Designing a minibinder against a Bacteroidales DNA-binding protein

A site rich in acidic side chains and exposed loop backbone poses an awkward chemical problem: its polar groups are comfortable in water, and a binder has to compensate for any water it displaces while reaching the hydrophobic residues among them. Here that site belongs to a DNA-binding protein from Bacteroidales, and the binder is a 72-residue helical minibinder.

Target sequence, possibly one domain of the protein: MGGLRQYAIPFKGLKEGKHDYHFVVDNSFFEHFESSEVKRGIVNVKVELIKHIQFLELQFDLYGKITVDCDRCLEPFVIKIMHRDMLYVRFGEKTLEQSDDLLILADSENEVRLDQLIYEYIHLALPIQRIHPELDGISGCDPEMMEKLNAHHADDPENASEDPRWEKLKGLIKK

Starting binder: DKEKVERLIKIFEKHENTYKIKVRYFRRLLKKYENNKDGKEYQEALSEAAELKKHFKERIKILEFYLKEALQ

Backbone model:
């Protein structure tokens, strides 16, 4: 619990206007999200909070490096990420997420929790495909792992055109 | 074996989770910017993310079927 509490902004003592915050997301952050494919990383999160009379405006700027599993060979590699977004915070009777860019906070709340939003922004920053980059036409994927994956297809020539992730399944279940 | 199949299911579930987040985001951007030059790019991104989400969901169902058959 203590590891995610740091990703919050107490706002009730703030005067109107601009306030800047900086958070660092590290490996301990990712350990709290078991459904995430991101296991390790260091991500800088800059937040500009503008306090208005009746609402808050938060501007996010995330940048850093994270470790992901390659979609082709399943071995980890590092990618750079960047993401910019904003959130409007209004106040009401109950806390609820009205939309991706609007949060309603209960009047009893004295801080804005950012941990879930930061988590989602990091995943939005992921490219659609996460594959080791090629260097001079040569795949950056681990040759030993690719050899193991391919070895499970040597006895069945009619299965050569399947999705790579499906082929990995066949290798894991083989009898 | 059973343990390897269960681990692969977890990996695919994590990938499906990423695409669920992306589908939600691009769908909202498409709605907000559909008459803008960026709308076509968001539509293409949404389609790709939705297809990948479906792909992982289908593979999870197949794995769960094999796991159920192996345990009986």
């Amino acid at each position: 619990m203590g590891g995610l509490r740091q990703y919050a902004i107490p706002f009730k003592g703030l005067k109107e206007g601009k306030h800047d915050y900086h958070f660092v997301v590290d490996n301990s952050f990712f350990e709290h999200f078991e459904s995430s494919e991101v296991k390790r990383g260091i991500v800088n999160v800059k937040v500009e909070l503008i306090k208005h009379i009746q609402f808050l405006e938060l501007q996010f700027d995330l940048y850093g490096k994270i470790t992901v599993d390659c979609d082709r060979c399943l071995e980890p590699f590092v990618i750079k990420i960047m993401h910019r977004d904003m959130l409007y915070v209004r106040f009401g009777e109950k806390t609820l997420e009205q939309s991706d860019d609007l949060l309603i906070l209960a009047d009893s709340e004295n801080e804005v929790r950012l941990d879930q939003l930061i988590y989602e922004y990091i995943h939005l920053a992921l490219p659609i495909q996460r594959i080791h980059p090629e260097l001079d036409g040569i795949s950056g994927c681990d040759p030993e792992m690719m050899e193991k994956l391919n070895a499970h297809h040597a006895d069945d020539p009619e299965n050569a055109s399947e999705d790579p992730r499906w082929e990995k399944l066949k290798g894991l279940i083989k009898k | 074996d059973k343990e390897k199949v269960e681990r692969l299911i977890k990996i695919f579930e994590k990938h499906e989770n990423t695409y669920k987040i992306k589908v939600r985001y691009f769908r909202r951007l498409l709605k907000k910017y559909e008459n803008n030059k960026d709308g076509k790019e968001y539509q293409e991104a949404l389609s790709e993310a939705a297809e990948l989400k479906k792909h992982f969901k289908e593979r999870i169902k197949i794995l769960e079927f094999y796991l159920k058959e192996a345990l009986q």

All structures are computed, and every verdict on binding is a prediction about the interface, not a measurement. Each round changes the template, meaning the best design so far. Residues belong to the binder unless I assign them to the target.

1. Ile11 to His is predicted to improve binding. On helix 1, the isoleucine has no consistent partner, whereas histidine lies against target Asp69 and Leu74 and hydrogen bonds to target Asp71. A ring that can donate a hydrogen bond plausibly suits this mixed acidic and greasy patch. The binder also shifts, bringing Thr18 against target His123 and Leu52 against target Ile128 while shedding other contacts, so the benefit may not all be local. His11 joins the template.

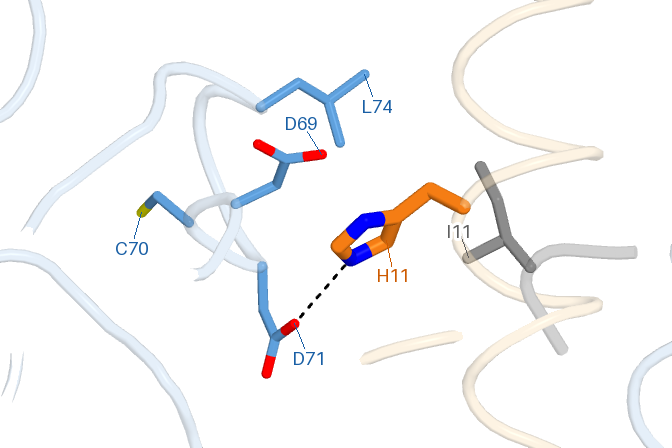
Ile11 to His, with the old side chain in gray, the new one in orange, and target Asp69, Cys70, Asp71 and Leu74 in blue. The close-ups each come from a single predicted structure, whose polar contacts are dashed; only those that persist from model to model count as bonds in the text.

2. With Leu8 to Tyr, predicted binding is stronger. Both side chains reach target Leu74 from helix 1, but tyrosine also rests against target Arg72 and hydrogen bonds to its backbone. The larger ring probably covers this patch more fully, although the binder moves again, which complicates the attribution. Tyr8 is kept.

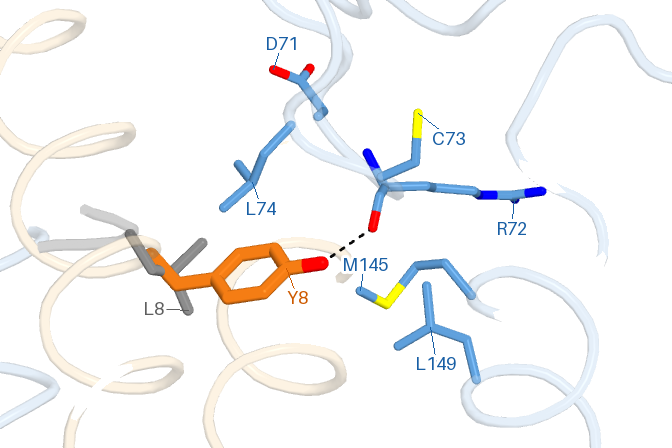
Leu8 to Tyr, beside target Asp71, Arg72, Cys73 and Leu74.

3. Phe65 to Val is predicted to be tolerated, with no gain. The helix 2 phenylalanine touches target Lys148, Leu149 and His152, and valine retains the latter two. The full ring appears unnecessary here, and the template stays as it is.

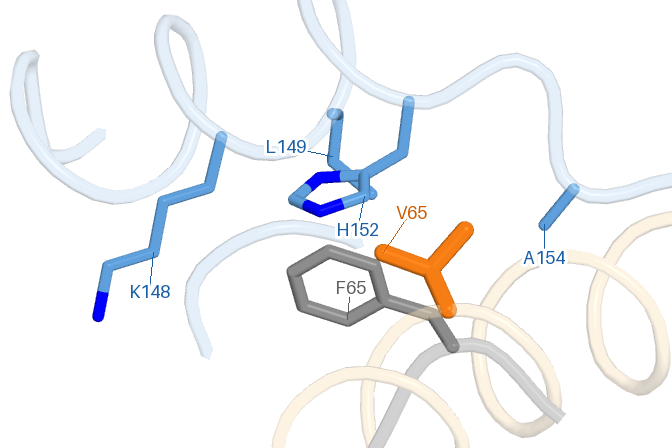
Phe65 to Val, with target Lys148, Leu149, His152 and Ala154.

4. Glu69 to Phe leaves predicted binding about the same. Near the end of helix 2, glutamate only grazes target Lys148, and phenylalanine only grazes target His152. A hydrophobic ring presumably earns little with so little to bury against. Glu69 stays.

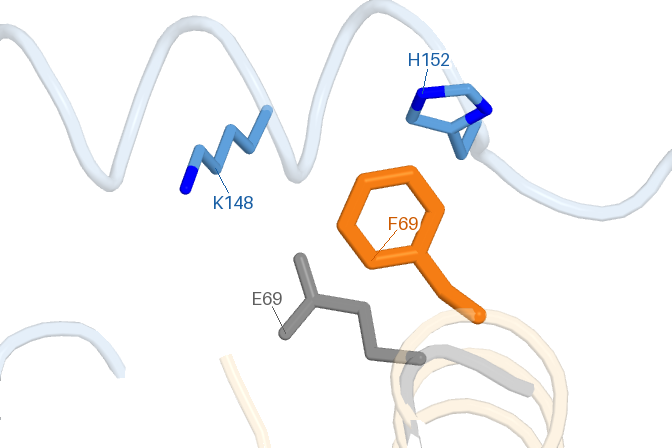
Glu69 to Phe, near target Lys148 and His152.

5. Leu67 to Ile gives a comparable predicted binder. This helix 2 position trades contact with target Trp166 for a glancing approach to target Leu169. As the binder shifts, His55 gains a hydrogen bond to target Asp71, and Tyr8 switches its backbone partner from target Arg72 to target Asp71. Gains and losses may cancel, and the change is dropped.

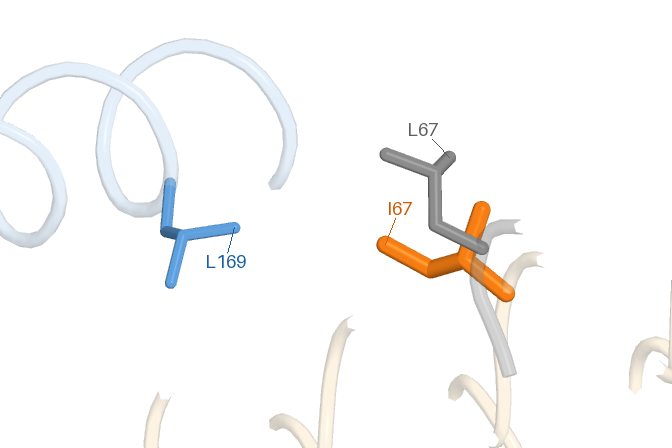
Leu67 to Ile near target Leu169, with the old binder overlaid on the new pose.

6. Phe56 to Asn makes no appreciable difference to predicted binding. The helix 2 ring sits against target Ile173, while asparagine finds no lasting partner, and Ile60 also loses touch with target Trp166 and Lys170. This suggests that these contacts with the target's C-terminal stretch contribute little. The template keeps Phe56.

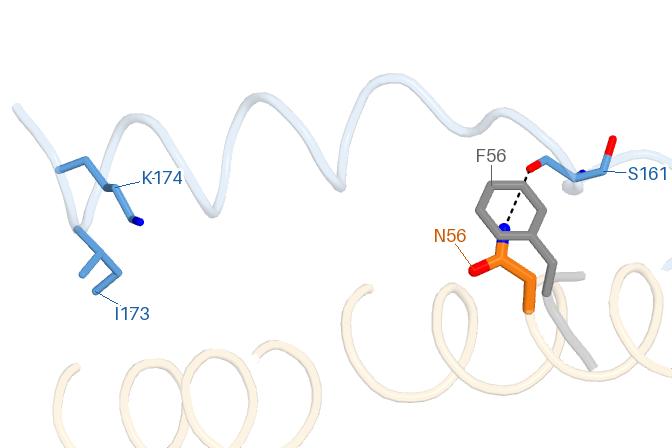
Phe56 to Asn, with target Ser161, Ile173 and Lys174.

7. Glu51 to Tyr is predicted to be neutral. Either side chain leans on target Ile128 from helix 2, so the methylenes of glutamate may already supply what this contact needs. Tyrosine is not adopted.

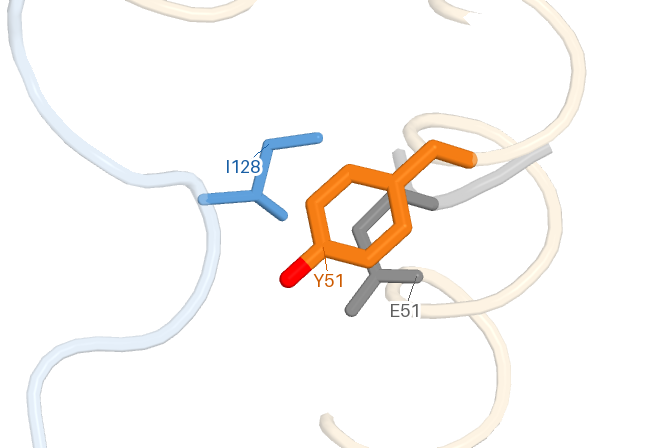
Glu51 to Tyr, next to target Ile128.

8. After Glu58 to Asp, predicted binding is essentially unchanged. Shortening this helix 2 side chain removes its hydrogen bond to target Gln129 and puts nothing in its place. Water may substitute readily for that bond. Glu58 remains.

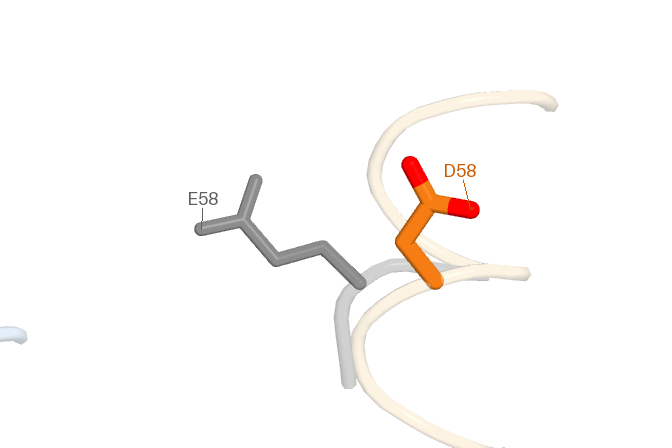
Glu58 to Asp, with the old binder overlaid on the new pose and no target residue near enough to draw.

9. Tyr25 to Lys, Glu48 to Gln, Glu64 to Lys and Phe65 to Val are together predicted to be tolerated, without improvement. On helix 1, Tyr25 hydrogen bonds to target Asp85 and touches target Leu124. Lysine keeps the leucine contact and forms salt bridges with target Asp85 and Asp100, a chemically reasonable exchange. On helix 2, position 48 still just brushes target Ile128, position 64 moves from target Pro157 and Trp166 to target Ala160, and Val65 again loses target Lys148. Opposing effects could be hidden in the group, and none of it is kept.

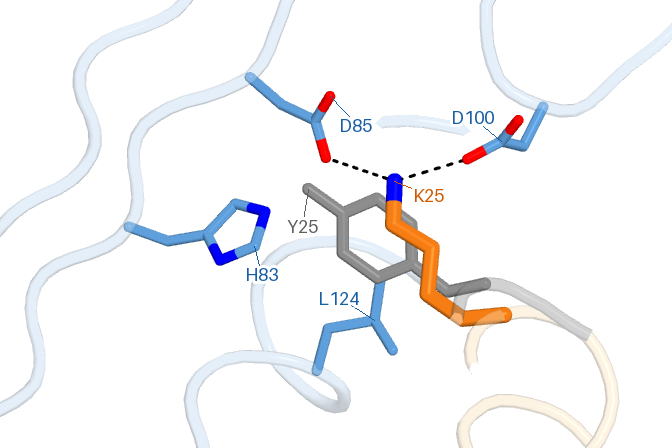
Tyr25 to Lys, among target His83, Asp85, Asp100 and Leu124.

10. Arg28 to Phe is predicted to be advantageous. The helix 1 arginine forms a salt bridge with target Asp100, whereas phenylalanine spreads across target Ser99, Asp100 and Asp101. Meanwhile Arg24 picks up a salt bridge to target Asp100. My reading is that the binder gains a broad surface against this loop while a neighbour takes over the charge pairing. Phe28 enters the template.

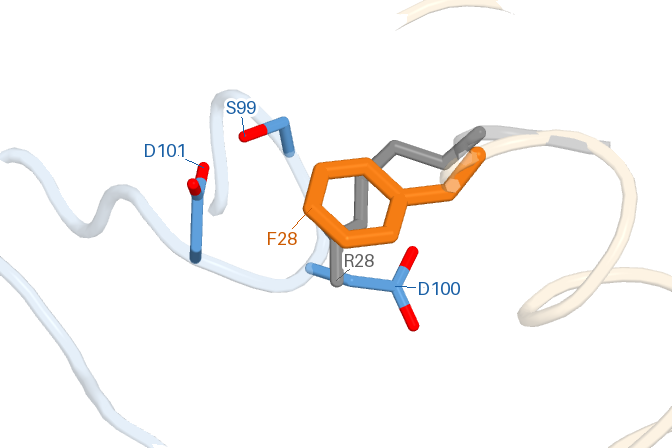
Arg28 to Phe, alongside target Ser99, Asp100 and Asp101.

11. Asn17 to Glu has little effect on predicted binding. Both residues hydrogen bond to target Tyr119 from helix 1, and glutamate exchanges contact with target Ser35 for more contact with that tyrosine. Preserving the bond may be what counts. Asn17 is retained.

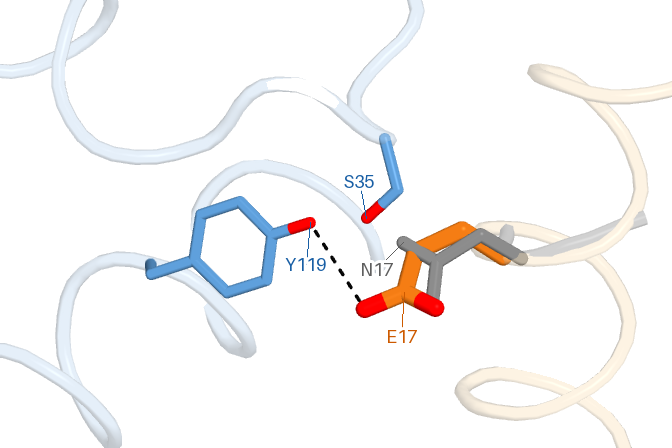
Asn17 to Glu, with target Ser35 and Tyr119.

12. Combining Lys22 to Leu, Phe28 to Tyr, His55 to Phe and Ile60 to Trp gives a poorer predicted binder. On helix 1, Lys22 hydrogen bonds to the backbone of target Leu124 and Leu126, which leucine cannot do. On helix 2, Phe55 stays in contact but forfeits the histidine's hydrogen bonds to target Asp71 and the target Ile128 backbone. Tyr28 gains a bond to target Asp101 while leaving target Ser99, and Trp60 covers more of the target's C-terminal stretch. The lost hydrogen bonds are a likely cause, but no single change is isolated. All four are discarded.

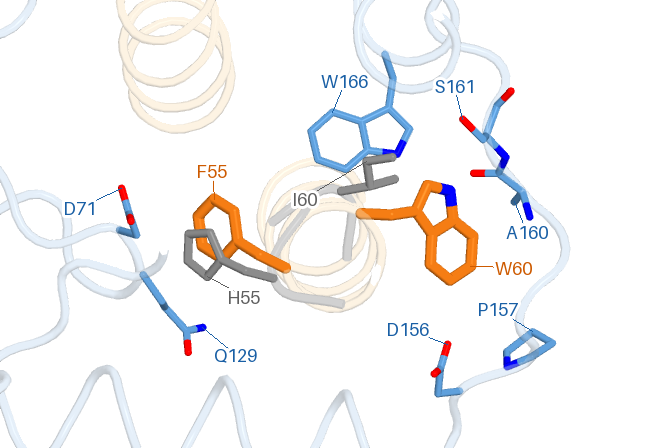
Ile60 to Trp and His55 to Phe, with target residues including Asp71, Gln129, Pro157 and Trp166.

13. Arg7 to Leu, Lys14 to Asn, Tyr25 to Ile and Phe28 to Arg are jointly predicted to impair binding severely. In the template, these helix 1 residues span the site: Arg7 meets target Leu74 and Glu75, Lys14 touches target Glu37, Tyr25 bonds to target Asp85, and Phe28 covers the loop around target Asp100. The variant cannot be placed reliably on the target, so there are no new contacts to interpret. Disturbing several footholds at once may be too much, though the blame cannot be divided. The template is unaltered.

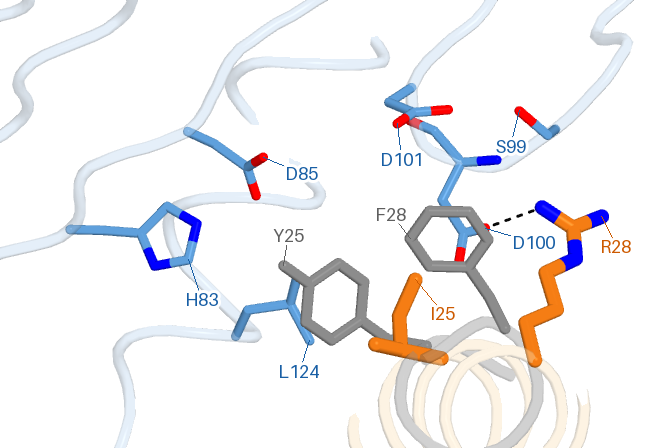
Tyr25 to Ile and Phe28 to Arg, with target residues including Asp85, Asp100, Asp101 and Leu124.

14. With Tyr66 to Asn, predicted binding holds roughly level. The tyrosine reaches from helix 2 to hydrogen bond with the backbone of target Arg72, while the shorter asparagine makes no persistent contact. That bond seems dispensable, but with nothing gained, Tyr66 stays in this round.

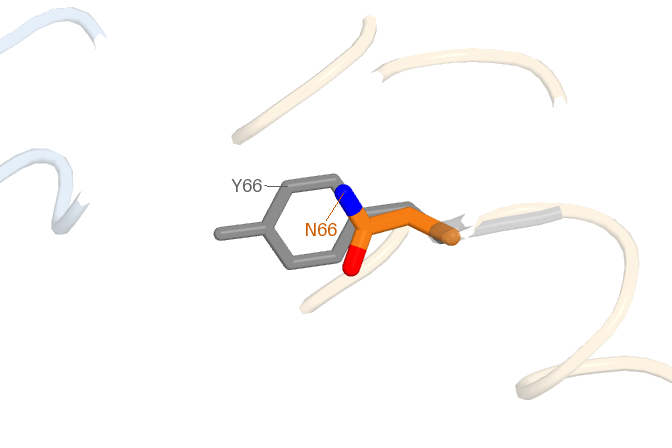
Tyr66 to Asn, with the old binder superimposed on the new pose and no target residue within drawing range.

15. The His15 to Asn variant is expected to be a stronger binder. The helix 1 histidine hydrogen bonds to target Glu37, Asp71 and Arg130, and asparagine keeps both acids while releasing the arginine. Elsewhere, His11 regains packing with target Asp71, and Arg59 replaces His55 in bonding to the target Ile128 backbone. A compact amide may fit better between the carboxylates, though the contacts alone do not settle it. Asn15 is carried forward.

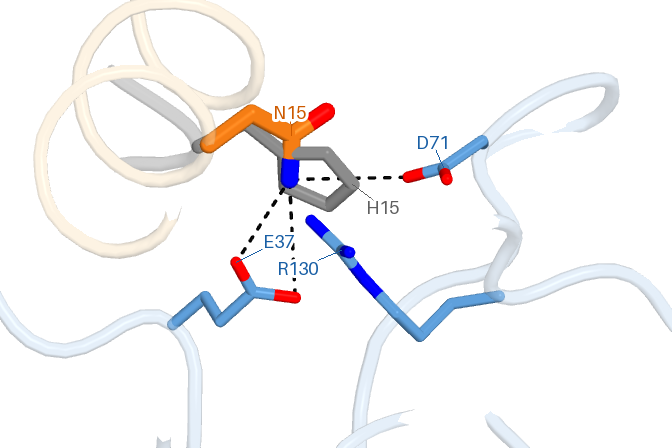
His15 to Asn, amid target Glu37, Asp71 and Arg130.

16. Lys14 to Gln, Ala49 to Ser, His55 to Tyr and Tyr66 to Leu together yield a better predicted binder. Lys14 simply lies against target Ser36 and Glu37, whereas glutamine also reaches target Ser35 and hydrogen bonds to the target's Ser36 backbone and Lys39. A neutral amide is plausibly a better neighbour for that lysine than another positive charge. On helix 2, Tyr55 keeps contact with target Ile128 and Gln129 and trades a hydrogen bond to the latter for one to target Asp71. Position 49 remains without a regular partner, and Leu66 gives up target Arg72 and Leu74. The binder shifts too, so credit belongs to the group, and all four changes are kept.

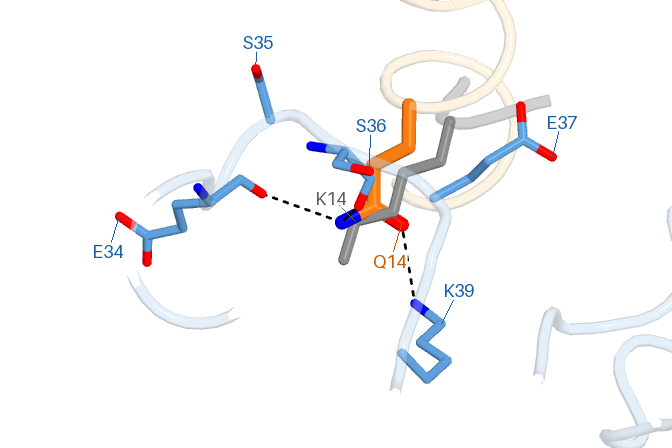
Lys14 to Gln, facing target Glu34, Ser35, Ser36, Glu37 and Lys39.

The round 16 design is the best overall, with a confidently modelled interface and far stronger predicted binding than the start. It carries Tyr8, His11, Gln14, Asn15, Phe28, Ser49, Tyr55 and Leu66.

Final binder: DKEKVERYIKHFEQNENTYKIKVRYFRFLLKKYENNKDGKEYQEALSESAELKKYFKERIKILEFLLKEALQ

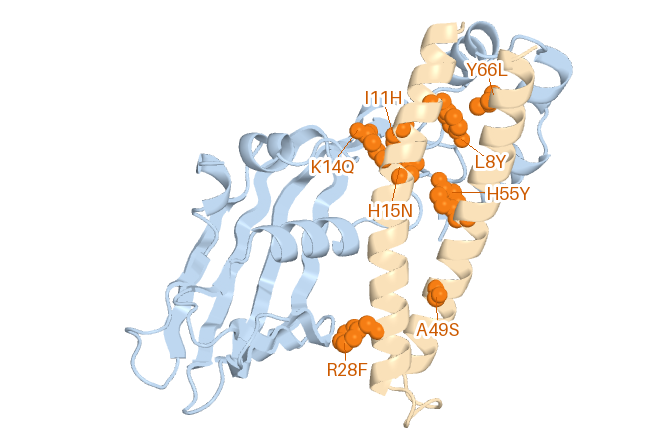
The whole final complex, with the target in pale blue, the binder in pale orange and side chains that differ from the start as orange spheres.

The predictions favor a binder whose first helix carries most of the interface. At one end, they favor an aromatic residue at 8 against target Leu74, histidine at 11 bonding to the target's Asp69 and Asp71 region, and a small amide at 15 beside target Glu37. In the middle, the best model has hydrogen-bonding side chains at 14, 17 and 18, hydrophobic Ile21 against target His123 and Leu124, and Lys22 donating to the target backbone. Further along, Arg24 and Lys32 pair with target acids, Tyr25 bonds to target Asp85, and phenylalanine is favored over arginine at 28. Helix 2 adds packing around target Ile128, with Tyr55 and Arg59 engaging target Asp71. Support is firmest at 8, 11, 15 and 28, where single changes improve predicted binding.

The predictions argue against swapping the polar groups at 7, 22, 25 and 55 for purely hydrophobic side chains, although that warning rests on grouped changes. They offer no reward for the single changes tried late in helix 2, including added bulk at the rim. What they favor overall is close packing combined with hydrogen-bond donors placed to meet the target's acids and exposed backbone.